# Designing a minibinder against NrdI, swap by swap

The target is the class Ib ribonucleoside-diphosphate reductase assembly flavoprotein NrdI from Enterococcaceae.

Target sequence: MLIVYLTLTGNTRRFVKKLEMDSLEIDSMNPFVQVDQPFVLVAPTYDIEATECINDFIEHENNLEHLKGVIGGGNLNFGDLFVFTAKDLSKEYDSDLLYSFEYSGTDVDVQNIKDIIEKLD

Starting binder, the first reference: PPGMTPERKKKFVELATAKIGKAVDKQLGPENAEKSRRTTSIIVLSALGFFERYPDKFDLNSDEDMEKVINMFADQAQ

Structure prediction before any mutation:
Amino acid sequence: MLIVYLTLTGNTRRFVKKLEMDSLEIDSMNPFVQVDQPFVLVAPTYDIEATECINDFIEHENNLEHLKGVIGGGNLNFGDLFVFTAKDLSKEYDSDLLYSFEYSGTDVDVQNIKDIIEKLD
Amino acid sequence: PPGMTPERKKKFVELATAKIGKAVDKQLGPENAEKSRRTTSIIVLSALGFFERYPDKFDLNSDEDMEKVINMFADQAQ
Repeated sequence: MLIVYLTLTGNTRRFVKKLEMDSLEIDSMNPFVQVDQPFVLVAPTYDIEATECINDFIEHENNLEHLKGVIGGGNLNFGDLFVFTAKDLSKEYDSDLLYSFEYSGTDVDVQNIKDIIEKLD
Repeated sequence: PPGMTPERKKKFVELATAKIGKAVDKQLGPENAEKSRRTTSIIVLSALGFFERYPDKFDLNSDEDMEKVINMFADQAQ
């Protein structure tokens, strides 16, 4: 399973590194990369101005056909808007919201995600 | 939405840039100053958009709501 992610300030990258899995960081300047393998997308929580490159990546070539789920990173100060970017992506692309974590995640978050990803394949 | 005046938007951008910019600068470090400024600008625009996207939750005419949104996005950037 490939982990595709966007990071603005490094929180998402710190989380993804803890997974110890193959990963691809989306470049906002060039999101047009075809992955041709199953992947899970990890999104930070910002509005479209900061995250639209995720949409560009998912819609590039055949990438959408390989999307297995979405994971959201955020903070609970957002209340019911917690991880709204990941929720929006889940709805737009009809992809399951697999997990949500705060900031760079805890060791429990890492283990829970590893368990979820193992069951996807 | 009511309250989205140039004066209130300018006040938000100034306060948000100062606080969110500090958080982004700390995370990216001094060697990434140009990236930090671009990242801060994008986050501030995203935060300002909340008053248009969620007008029932956040009012730009409210100094309390302005501070709340700024803090939410500054916390996100840490």

Structures and rankings alike are computed, not measured: the effect of each sequence change is inferred from how a structure prediction model rates the interface.

## I43F

The first candidate swaps I43, on the binder's second helix, for phenylalanine. It ranks far worse than the reference. In the reference, I43 sits against the target's L8 and Y46, both in loops. With F43 the model no longer settles on a believable binding arrangement, so there are no new contacts to read. Both side chains are greasy, so the likelier problem is size: the larger, flat ring may not fit where isoleucine did. The reference keeps I43.

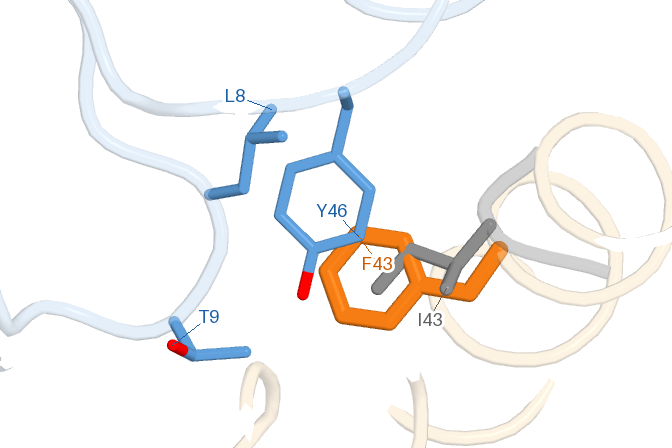
Close-up of I43F, with the old side chain in gray, the new one in orange and the target's L8, T9 and Y46 in blue. The close-ups each come from a single predicted structure, whose polar contacts are dashed; only those that persist from model to model count as bonds in the text.

## I42M

One position back on the same helix, I42 becomes methionine. This candidate ranks about the same as the reference. I42 rests against A50, on a target helix, and M42 does too. A few contacts elsewhere disappear, including the binder's R53 against the target's F84 and F58 against L81. Swapping one greasy side chain for another of similar size probably changes little here. The swap is not carried forward.

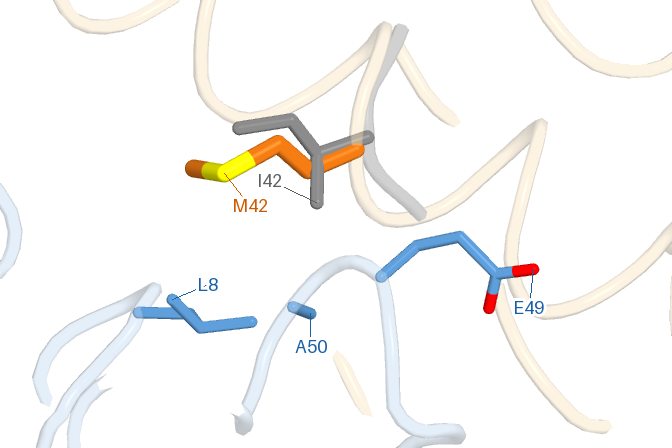
Close-up of I42M beside the target's L8, E49 and A50.

## S46N/M72F

Two swaps arrive together: S46N on helix 2 and M72F on helix 3. The pair ranks worse. The binder's S46 uses its side chain to hydrogen-bond to the backbone of the target's D47, and N46 keeps that bond while also touching the target's Y46. M72 lies against N77 and F78 on a target helix, and F72 meets the same two residues. The losses are elsewhere: Q27 leaves T9, F50 leaves L81 and R53 leaves F84. The contacts at the swapped positions don't explain the drop, and the pair can't be split into a culprit and a bystander. The reference stands.

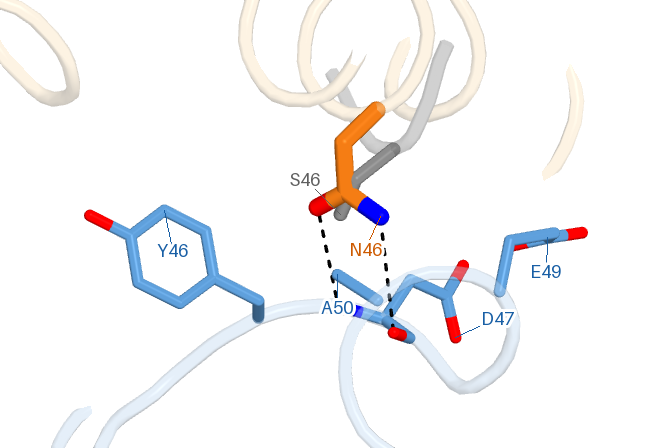
Close-up of S46N beside the target's Y46, D47, E49 and A50.

## I43M/Q76F

I43 is changed again, this time to methionine, together with Q76F on helix 3. The result ranks far worse, and the binding arrangement is lost. Q76 is one of the busiest residues in the reference: its side chain hydrogen-bonds to N75 and to the backbones of T45 and N75, its own backbone bonds to N11, and it lies against Y46, G74 and F78. Phenylalanine's side chain can't make such hydrogen bonds, which may contribute, but the share owed to I43M is unknown. Neither swap is kept.

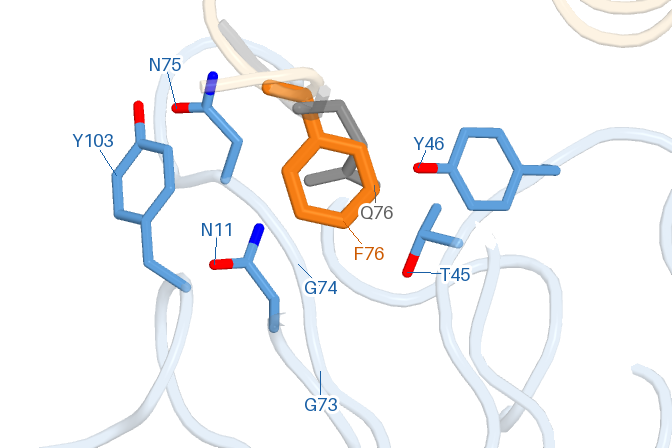
Close-up of Q76F beside the target's N11, T45, Y46, G73, G74, N75 and Y103.

## T39Y

T39, on helix 2, becomes tyrosine, and the candidate ranks worse. T39 touches L8 in a target loop, and Y39 still does. What goes missing is at Q76, which loses its contact with G74 and its hydrogen bond to the backbone of N75. Tyrosine is much larger than threonine, so it may be shifting the binder slightly to make room. T39 stays.

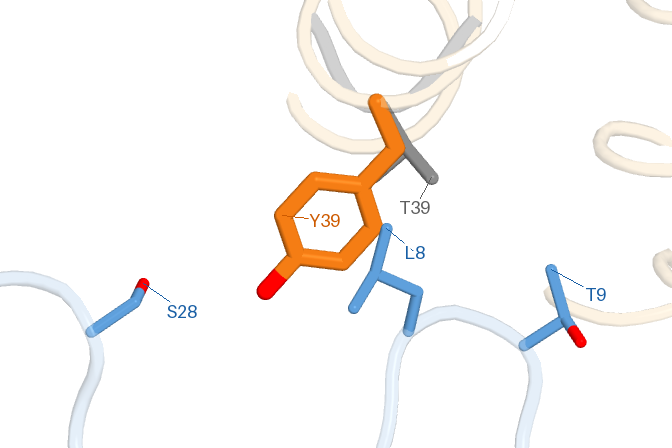
Close-up of T39Y beside the target's L8, T9 and S28.

## Q76E/A77Y

Two neighbors near the end of helix 3 change together: Q76 to glutamate and A77 to tyrosine. This candidate ranks far worse, again without a credible placement on the target. Q76 brings the hydrogen bonds described above, while A77 contributes a bond from its backbone to T9. The pair adds a negative charge at one position and a lot of bulk at the next, and either could be disruptive; the result doesn't say which. The reference is unchanged.

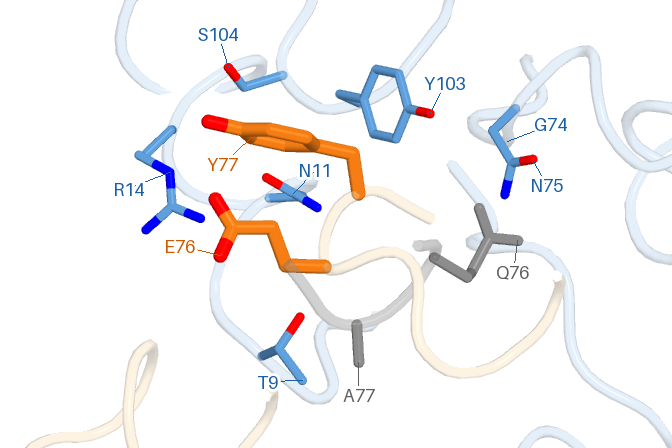
Q76E and A77Y laid onto the earlier design's pose, beside the target's T9, N11, R14, G74, N75, Y103 and S104.

## Q78F

At the binder's tail, in a loop, Q78 becomes phenylalanine. The candidate ranks about the same. In the reference, Q78's backbone hydrogen-bonds to the target's N11. That bond goes, and the new ring only grazes N11 and R14. Other contacts trade places: the binder's S46 now reaches the target's Y46, while R53 loses F84. Since the original side chain made no listed contact of its own, replacing it may simply matter little. Q78 is retained.

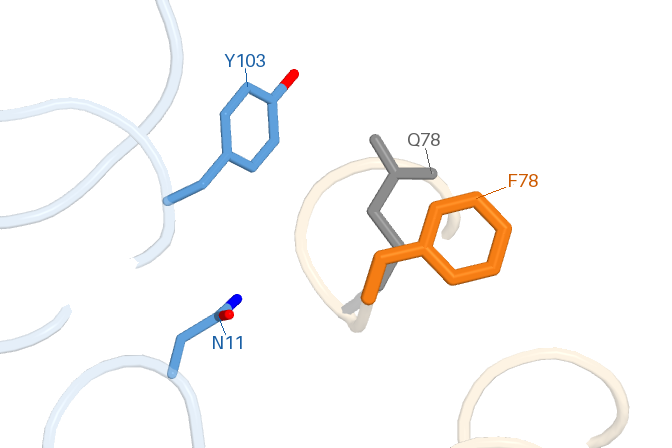
Close-up of Q78F beside the target's N11 and Y103.

## I42Y

I42 is tried once more, now as tyrosine. The ranking is again about even with the reference. Y42 still rests against A50, as isoleucine and methionine did. R53 loses F84 and F58 loses L81, while the binder's S46 gains the target's Y46. The position seems to have room for different shapes, provided that A50 stays covered. The reference keeps I42.

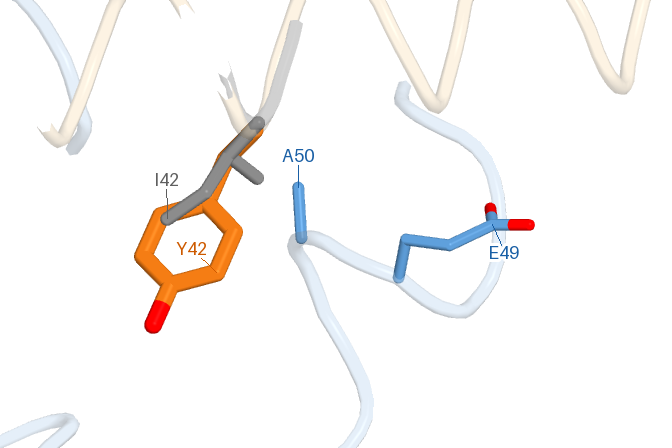
Close-up of I42Y beside the target's E49 and A50.

## I43P/M72F

Proline replaces I43 on helix 2, and M72F returns on helix 3. The pair ranks far worse, with no dependable complex predicted. I43 normally covers L8 and Y46, and M72 covers N77 and F78. Proline tends to break or kink a helix when placed in its middle, so I43P is a reasonable suspect, though the pairing leaves that unproven. Both swaps are dropped.

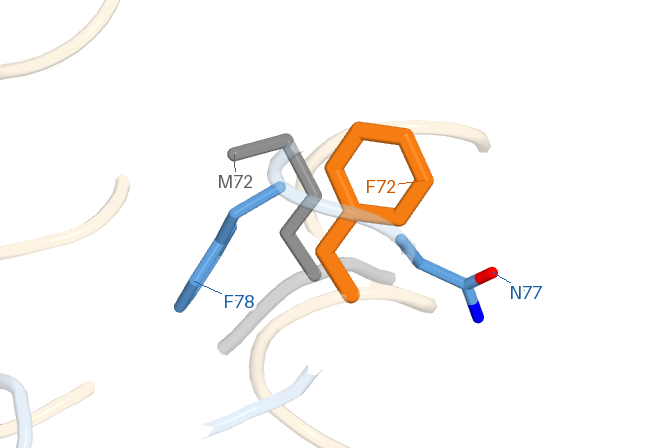
Close-up of M72F beside the target's N77 and F78.

## Q27Y/F50Y

This candidate changes Q27 on helix 1 and F50 on helix 2, both to tyrosine. It ranks far worse, and the model finds no reliable way to dock it. Q27 touches T9 and hydrogen-bonds to R14. F50 sits among three greasy target residues, F78, L81 and F84, where tyrosine's added hydroxyl may be unwelcome. Q27Y could be just as responsible. The reference keeps both original residues.

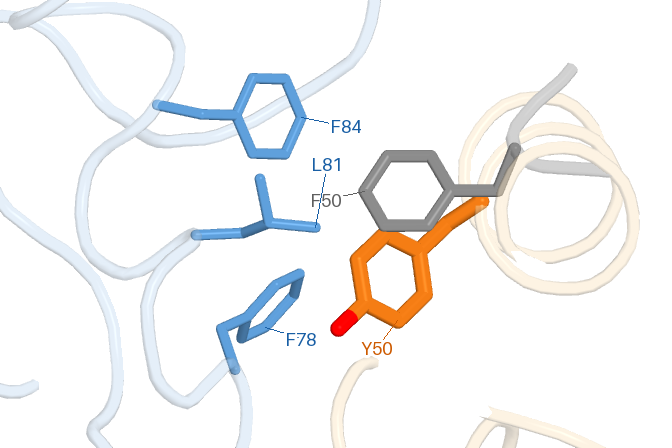
Close-up of F50Y beside the target's F78, L81 and F84.

## Y54I

Y54, in the loop after helix 2, becomes isoleucine, and the candidate ranks about the same. Y54 lies against the target's L81, and I54 does as well. Nearby, R53 loses both its contact with F84 and its salt bridge with D88. Isoleucine is greasy, which suits L81, but it gives up the aromatic ring, and the two effects may roughly cancel. Y54 remains.

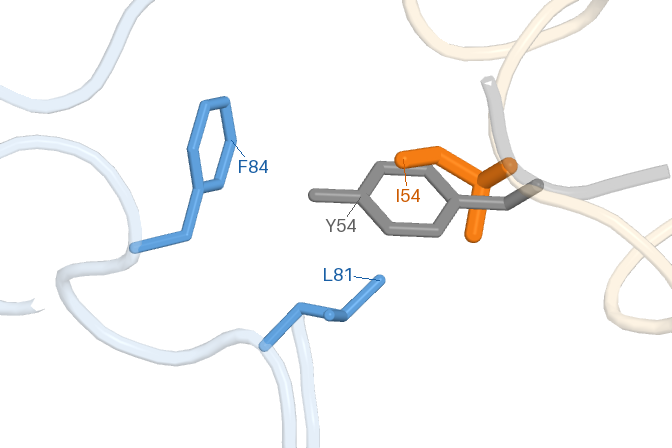
Close-up of Y54I beside the target's L81 and F84.

## Q76T

Q76 is swapped for threonine, alone this time. The candidate ranks better and becomes the new reference. That is surprising from the contacts: T76 keeps its touch on Y46 and a hydrogen bond to N75, but loses the bonds to the backbones of T45 and N75 and the contacts with G74 and F78. The binder's F50 gains a backbone hydrogen bond to D47, while R53 loses F84 and F58 loses L81. Nothing in this tally clearly explains the gain.

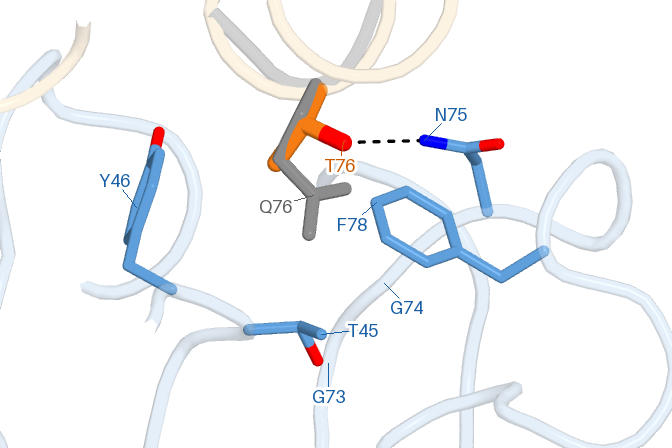
Close-up of Q76T beside the target's T45, Y46, G73, G74, N75 and F78.

## Y54F

With T76 in place, Y54 becomes phenylalanine. This ranks better, and F54 joins the reference. The listed contact is the same as before, with L81. Phenylalanine keeps the ring that isoleucine gave up and sheds tyrosine's polar hydroxyl, which plausibly suits a greasy neighbor.

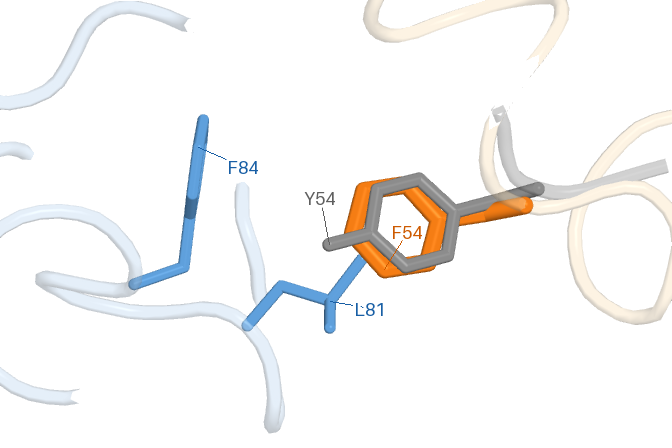
Close-up of Y54F beside the target's L81 and F84.

## K57Y/T76Q

K57, in the same loop as F54, becomes tyrosine, while T76 goes back to glutamine. The pair ranks better, and both swaps are carried forward. K57 had a salt bridge with D80 and lay against L81; Y57 gives up the charge pairing but still touches both. Q76 regains its hydrogen bond to the backbone of T45 and its contact with F78, while Q27 loses its hydrogen bond to R14. An aromatic ring may make more of L81 than lysine's chain does, but the gain can't be assigned to either swap.

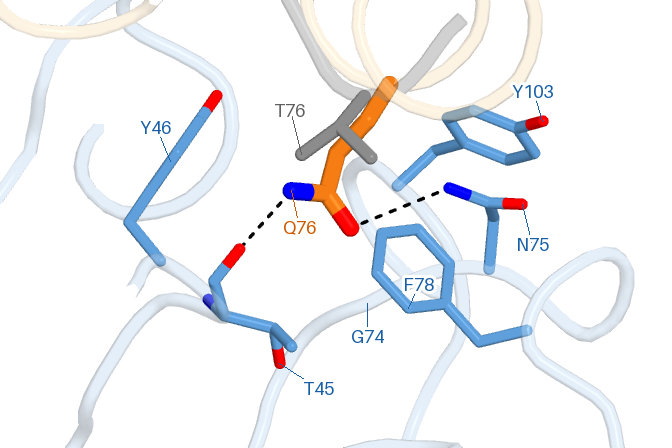
Close-up of T76Q beside the target's T45, Y46, G74, N75, F78 and Y103.

## L45K/F73N

On helix 2, L45 becomes lysine; on helix 3, F73 becomes asparagine. Together they rank better and enter the reference. L45 lies beside E49 on a target helix, and K45 stays there, now offering a positive charge to a negative one, which is a plausible benefit. F73 had covered the target's Y46 and F78, whereas N73 only brushes Y46. Around them, V24 gains T9 and Q27 regains its hydrogen bond to R14, while F50 trades L81 for D47. The two swaps were not separated, so F73N may be helping, neutral or merely tolerated.

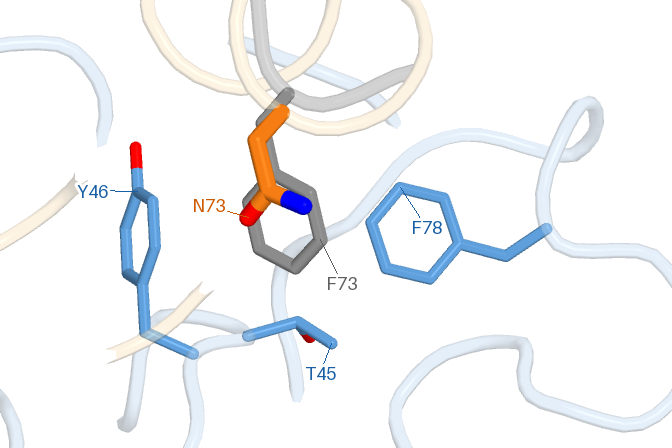
Close-up of F73N beside the target's T45, Y46 and F78.

## F54R

F54 becomes arginine, and the candidate ranks far worse. In the reference, F54 rests against L81 and F84; R54 holds no lasting contact with the target. R53 also loses its salt bridge with D88, and Y57 its hydrogen bond to D80. A charged side chain is a poor match for two greasy neighbors, which probably accounts for much of the fall. F54 stays.

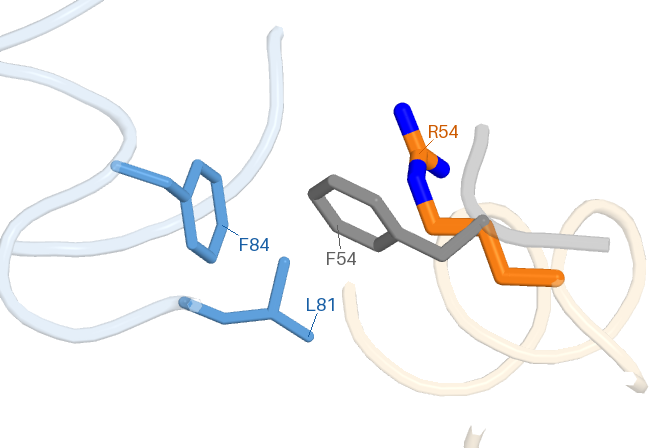
Close-up of F54R beside the target's L81 and F84.

## The best design

The best design overall is the L45K/F73N candidate. It differs from the start by L45K, Y54F, K57Y and F73N, with Q76 back to its original identity. It ranks far better than the starting binder, and its interface is predicted with confidence.

Final binder: PPGMTPERKKKFVELATAKIGKAVDKQLGPENAEKSRRTTSIIVKSALGFFERFPDYFDLNSDEDMEKVINMNADQAQ

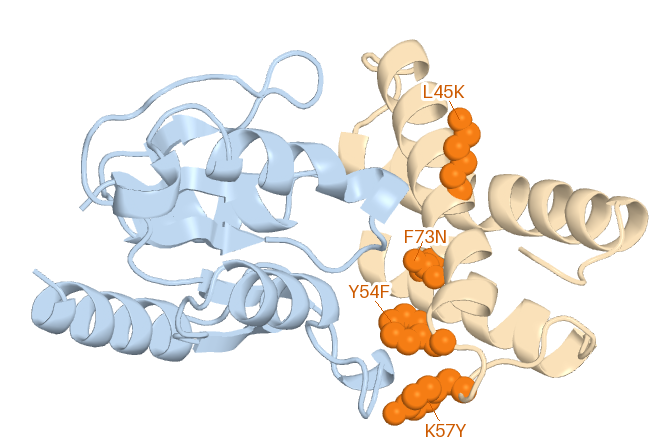
The whole final complex, with the target in pale blue, the binder in pale orange and the side chains that differ from the start as orange spheres.

## What this target wants from a binder

The predictions favor a greasy, aromatic patch facing the target's F78, L81 and F84. Binder position 54 is the clearest case: phenylalanine beats tyrosine, isoleucine merely matches tyrosine, and arginine is heavily penalized. F50 belongs to the same patch and is best left alone, although its tyrosine version was only tried alongside Q27Y. Tyrosine at 57 looks favorable next to D80 and L81, with the doubt that it came with a change at 76.

Facing L8 and the target's Y46, position 43 favors isoleucine. Phenylalanine fails there alone, and methionine and proline fail in pairs. Position 39, also against L8, favors the small threonine over tyrosine. Position 42, over A50, is forgiving: isoleucine, methionine and tyrosine rank about alike.

Position 76 favors a neutral, polar side chain near N75 and Y46. Both glutamine and threonine appear in improved designs, while phenylalanine and glutamate appear only in failed pairs. Beside E49, a lysine at 45 makes chemical sense, and asparagine at 73 is at least compatible with it, but only their combination is supported.

Polar contacts round out the interface: S46 with the backbone of D47, R53 with D88, and D75 with N77 and Y103. The predictions advise against putting charge into the greasy patch or bulk where L8 is already covered, and they give good reason to test paired swaps separately before trusting either one.